The starting design is a 92-residue minibinder that rests its third and fourth helices against thioredoxin from Exiguobacterium.

Target sequence: MITDGFLYIYAPMCGTCAVAEKMLTVVEAVDPKIKIEKRDANYIPKELEAYQVMSVPALLKLENGEVQDRLYAFQNVQHVLSFVK

Starting design: SNVSDKEFKRRARRLIRAVKRVKRGANKEQARRLKEIIKRIKELLREFDGGQISQRQFVRNLINIVIDIFEGSTDDALFRRIVNLIVAVLVN

Folding the sequences together gives this model.
């Protein structure tokens, strides 16, 4: 698991997760320096608990292994861009 | 973008041609989505030419339209290809 950067957490068969991931694809295309690590929630139960992830989709900003900020409401691409810049 | 409106229109027309080229090689489901994207770019061009939207609004609106067109799709490769085309032609 990364200790610094952005972590996107999703689940299979989650429509809002599919839409959020499309927004992340756009963010990555707009700024190639942005790297977003992506994990299926089903395979990281310890991290979900440790990070206090309340729902999916979730985008976390991590610094030194600690959650510095979180995004649960993926309103639009501009909102996600603001979060990761 | 930092280009004139005239240059931006030329780029938007180039994007239409690029998407048409992708459509020529596409399967039936892909072609349906690409046809809709071409239609929506043309609609946005009319709005832009009429002064109703800015270059930034054009790109923002097109990106959101493409996300909507791909709702329910598992064709991530086509989605990425179209997004990359839009960014390459209109943003860079």

Every structure here is a model, and every verdict on binding comes from prediction rather than measurement. From the binder's helix 3, Ile63 lies against target Val26, Ile67 against target Met23, and Phe70 against target Lys22. From helix 4, Phe79 covers target Lys22 and Thr25, Arg80 also meets Thr25, Val83 touches target Val26, and Val87 reaches target Ala29. Each round mutates the baseline, meaning the best binder so far.

Round 1 changes aspartate 76 to methionine in helix 4, and the mutation is predicted to be tolerated, with essentially no change. The aspartate has no lasting contact, whereas methionine reaches target Glu21 and Lys22. Extra contact need not bring a benefit, and the baseline keeps Asp76.

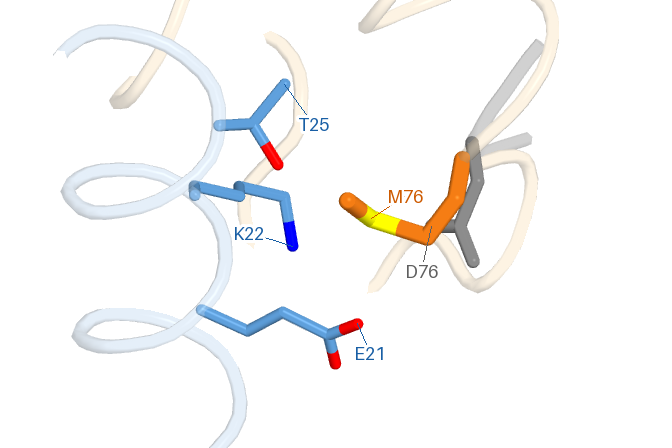
Aspartate 76 to methionine beside target Glu21, Lys22 and Thr25, with the old side chain gray, the new one orange and target residues blue. Here and below, any dashes link polar atoms that lie close in one sampled model; the text goes by what most predictions agree on, which may be fewer bonds.

Round 2, valine 83 to methionine in helix 4, is predicted to be severely damaging. Valine sits against target Val26, but the methionine variant cannot be placed reliably. A longer side chain probably lacks room here, however hydrophobic it is.

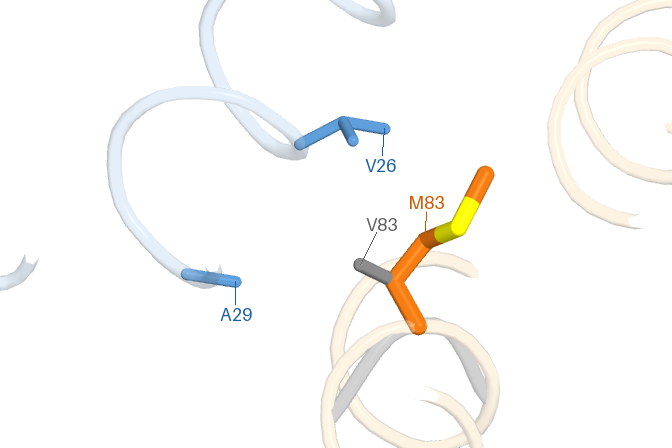
Valine 83 to methionine, overlaid on the baseline pose, with target Val26 and Ala29.

In round 3, phenylalanine 70 to threonine in helix 3 underperforms in silico. The ring lies against target Lys22, and without it the binding arrangement becomes uncertain. Lysine has a long hydrocarbon stem beneath its charge, which a small polar residue likely covers poorly.

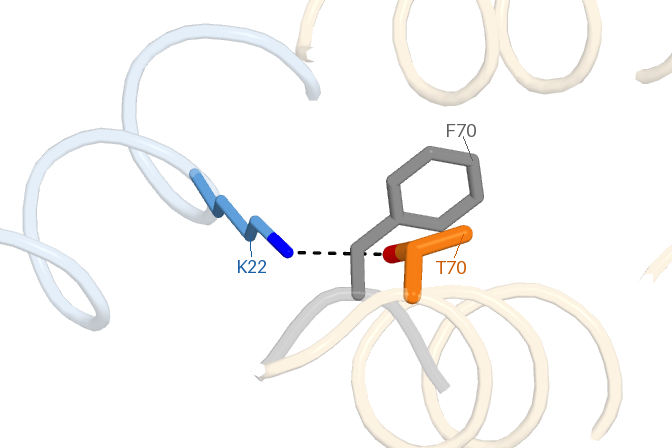
Phenylalanine 70 to threonine next to target Lys22.

Round 4 pairs isoleucine 63 to leucine with phenylalanine 79 to glutamine, and predicted binding is much weaker. The original residues touch target Val26 and the Lys22–Thr25 patch, respectively, while the variant finds no dependable position. Losing the aromatic ring is a plausible cause, but the two effects cannot be separated.

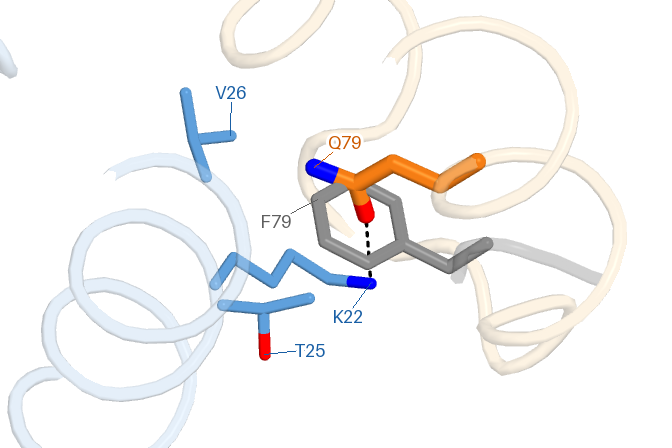
Phenylalanine 79 to glutamine with target Lys22, Thr25 and Val26.

Arginine 80 to tyrosine, in round 5, is predicted to destabilize the complex greatly. Arginine leans on target Thr25 from helix 4; with tyrosine, the model gives no trustworthy placement. A broad, rigid ring may not fit where a flexible chain does.

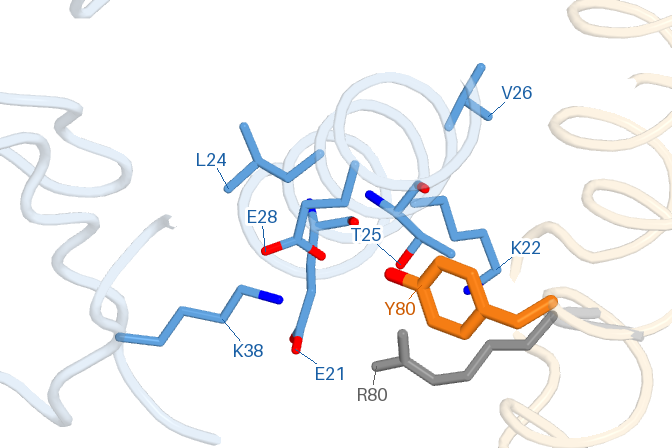
Arginine 80 to tyrosine, overlaid on the baseline pose, among target residues including Glu21, Thr25 and Glu28.

Round 6 takes phenylalanine 70 to alanine, which is predicted to be damaging. As with threonine, the ring against target Lys22 is gone and the docking is unclear. Because alanine is nonpolar, the shared problem is probably lost surface more than added polarity. The starting design is still the baseline.

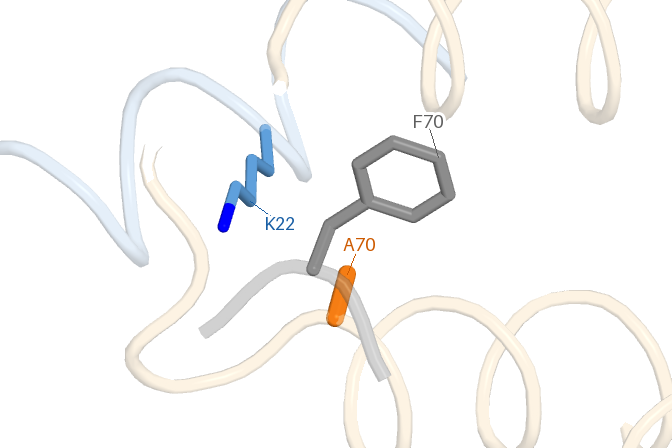
Phenylalanine 70 to alanine next to target Lys22.

Round 7 combines aspartate 68 to glycine with glutamate 71 to alanine, and the pair outperforms the baseline in silico. Position 68, in helix 3, has no persistent contact before or after. In the following loop, Ala71 grazes target Val19 and Lys22, where glutamate had no steady partner, and binder Ile67 now also reaches target Val26. Trimming two acidic side chains may let the helix settle closer, though neither mutation can be credited alone. Both carry forward.

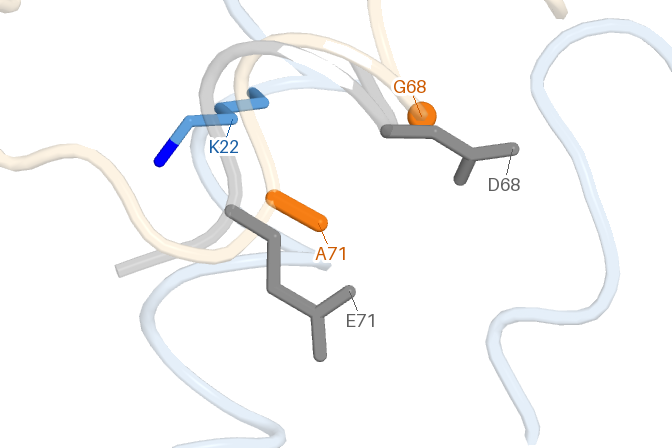
Aspartate 68 to glycine and glutamate 71 to alanine, with target Lys22.

With alanine 71 to tyrosine and phenylalanine 79 to serine, round 8 gives far weaker predicted binding. The variant has no well-defined position on the target. Tyrosine may crowd a spot that alanine only brushes, and serine removes the ring covering target Lys22 and Thr25; either could be responsible.

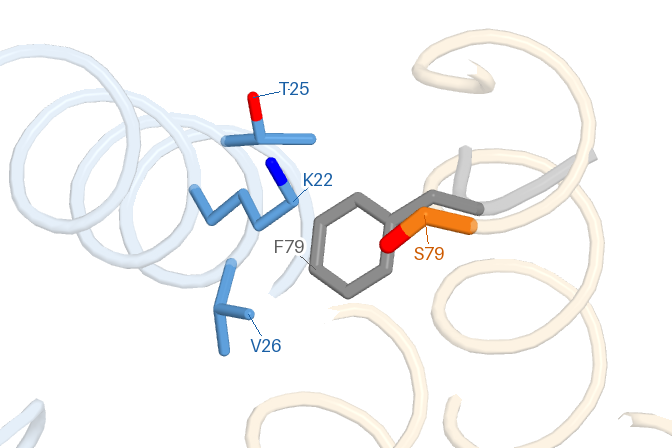
Phenylalanine 79 to serine, superposed on the baseline pose, with target Lys22, Thr25 and Val26.

Round 9 turns isoleucine 67 to arginine and is predicted to destabilize the complex severely. Isoleucine nestles against target Met23 and Val26, whereas the arginine variant cannot be docked with confidence. Burying a long, charged side chain on this nonpolar patch is likely costly.

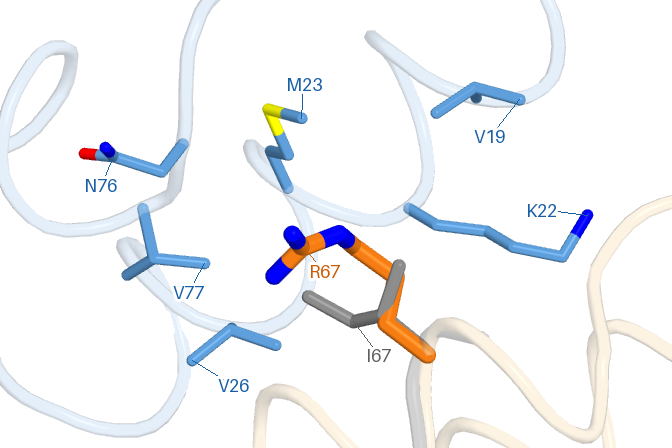
Isoleucine 67 to arginine, superposed on the baseline pose, near target residues including Met23, Val26 and Val77.

In round 10, isoleucine 63 to leucine with phenylalanine 79 to arginine underperforms heavily in silico. In the baseline, Ile63 touches target Val26 and Val77, and Phe79 covers target Lys22 and Thr25; the variant's contacts are unresolved. Arginine beside that lysine could be repelled, although the leucine may contribute too.

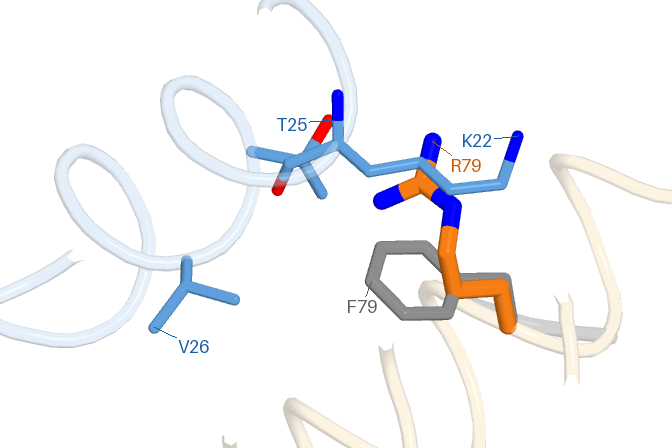
Phenylalanine 79 to arginine, overlaid on the baseline pose, with target Lys22, Thr25 and Val26.

Round 11 changes arginine 60 to glutamate and arginine 80 to histidine, and predicted binding is weaker. Position 60, in helix 3, still meets target Gln78, and position 80 still meets target Thr25. The contacts do not explain the decline, and both arginines stay in the baseline.

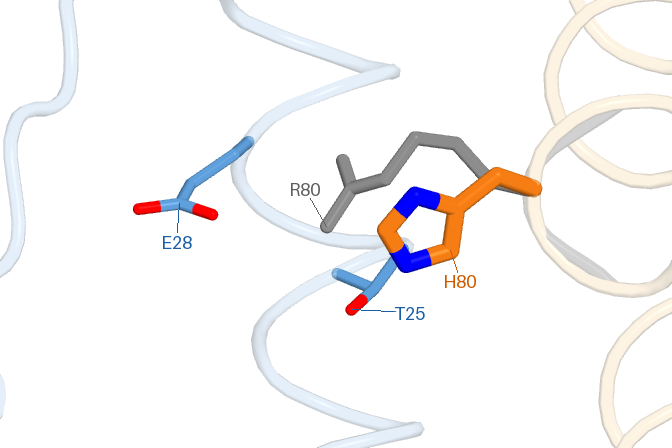
Arginine 80 to histidine with target Thr25 and Glu28.

Phenylalanine 70 to valine and phenylalanine 79 to valine, together in round 12, are predicted to be highly damaging. Both rings on target Lys22 disappear, and no convincing arrangement remains. Valine is hydrophobic but presumably too short to replace them.

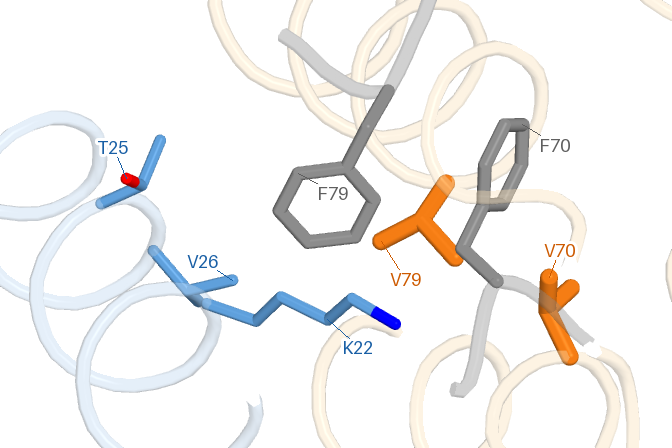
Phenylalanines 70 and 79 to valine, with target Lys22, Thr25 and Val26.

Round 13 changes isoleucine 63 to phenylalanine and is predicted to stabilize the complex greatly. The ring keeps the contact with target Val26 and exchanges target Val77 for Val30. Binder Asn64 now rests against Val77 and hydrogen-bonds to its backbone, while binder Val87 also reaches Val30. The larger side chain seems to fill nonpolar space and seat its neighbors better. Phe63 joins the baseline.

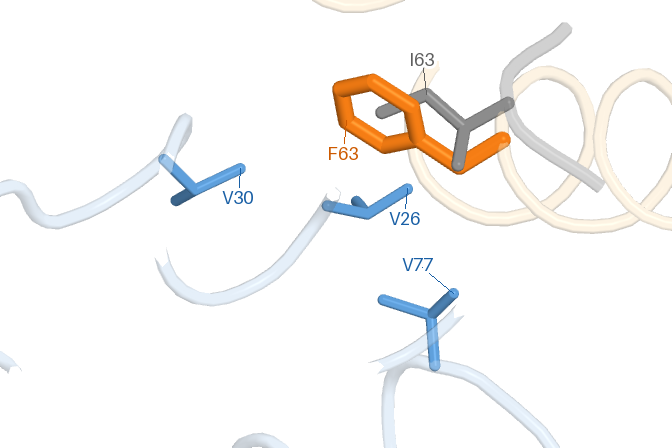
Isoleucine 63 to phenylalanine among target Val26, Val30 and Val77.

Round 14 brings alanine 71 to lysine and phenylalanine 79 to glutamine, which together underperform by a wide margin in silico. The model cannot settle on a placement. Lysine puts positive charge where alanine skims target Val19 and Lys22, and glutamine removes the ring over target Lys22 and Thr25, so both are plausible causes.

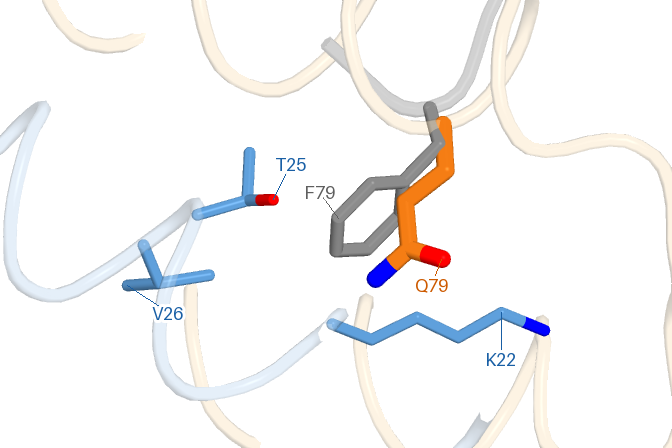
Phenylalanine 79 to glutamine beside target Lys22, Thr25 and Val26.

For isoleucine 67 to tyrosine, in round 15, predicted binding is far weaker. Isoleucine by now touches target Lys22, Met23 and Val26, and tyrosine leaves the docking in doubt. Taken with the arginine result, this suggests a snug site that excludes large side chains with polar ends.

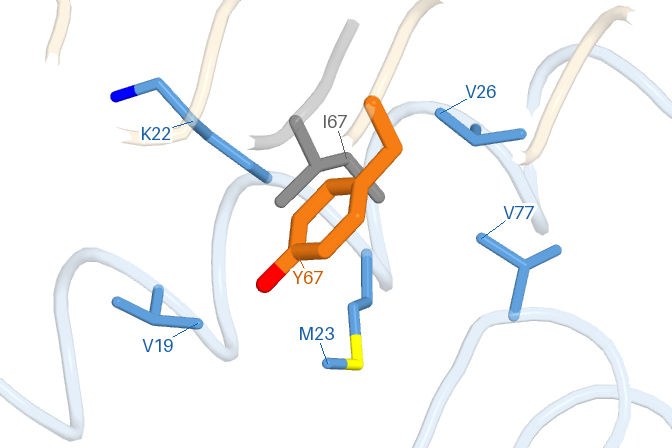
Isoleucine 67 to tyrosine with target Val19, Lys22, Met23, Val26 and Val77.

Round 16, arginine 60 to leucine, is predicted to be advantageous. Leucine lies against target Gln78 as arginine did. Binder Asn64 gains a hydrogen bond to that glutamine, while the backbone of binder Ser73 loses one to target Lys22. The shorter, neutral side chain may leave Gln78 better placed to pair with Asn64. Leu60 is kept.

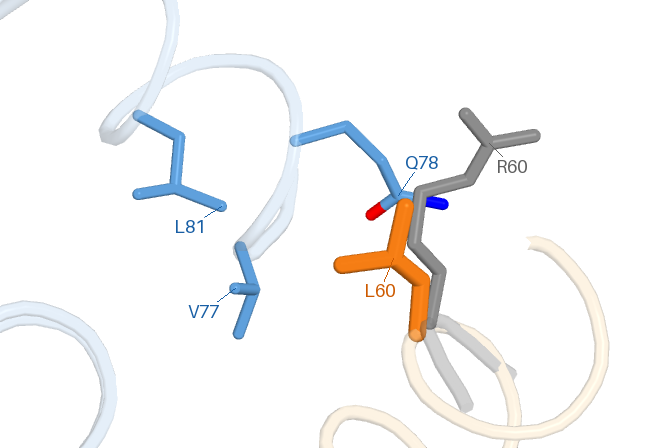
Arginine 60 to leucine with target Val77, Gln78 and Leu81.

The best design overall carries arginine 60 to leucine, isoleucine 63 to phenylalanine, aspartate 68 to glycine and glutamate 71 to alanine. It far outperforms the starting design in silico, and its interface is modelled with confidence.

Final design: SNVSDKEFKRRARRLIRAVKRVKRGANKEQARRLKEIIKRIKELLREFDGGQISQRQFVLNLFNIVIGIFAGSTDDALFRRIVNLIVAVLVN

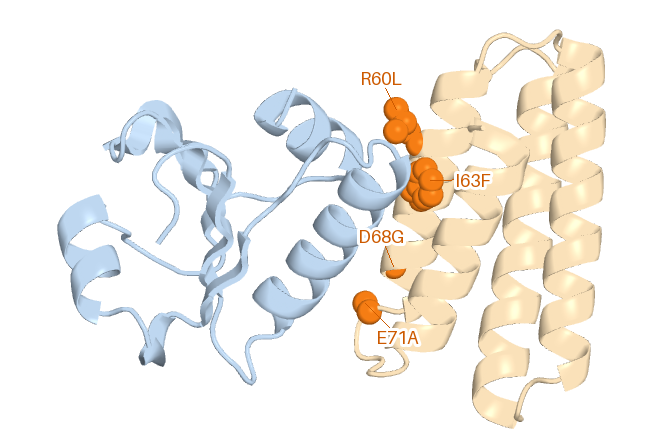
The whole final complex, with the target pale blue, the binder pale orange and the side chains that differ from the start as orange spheres.

The predictions favor a binder that covers the target helix from Lys22 to Val30 with closely fitted, mostly nonpolar side chains. On the binder, that means phenylalanine at 63 over target Val26 and Val30, isoleucine at 67 over target Lys22, Met23 and Val26, and compact valines at 83 and 87, though 87 is never varied. Aromatic rings at 70 and 79 suit target Lys22, with the caveat that 79 is only ever changed alongside another position, and arginine at 80 suits target Thr25.

Beside this core, the predictions favor binder Leu60 against target Gln78, with binder Asn64 hydrogen-bonding to that glutamine and to the backbone of target Val77. Small, uncharged residues at binder positions 68 and 71 are favored as a pair. The changes to avoid are shrinking position 70, giving up the ring at 79, placing arginine or tyrosine at 67, and putting tyrosine at 80 or methionine at 83. Added bulk appears to help only where the target has room for it.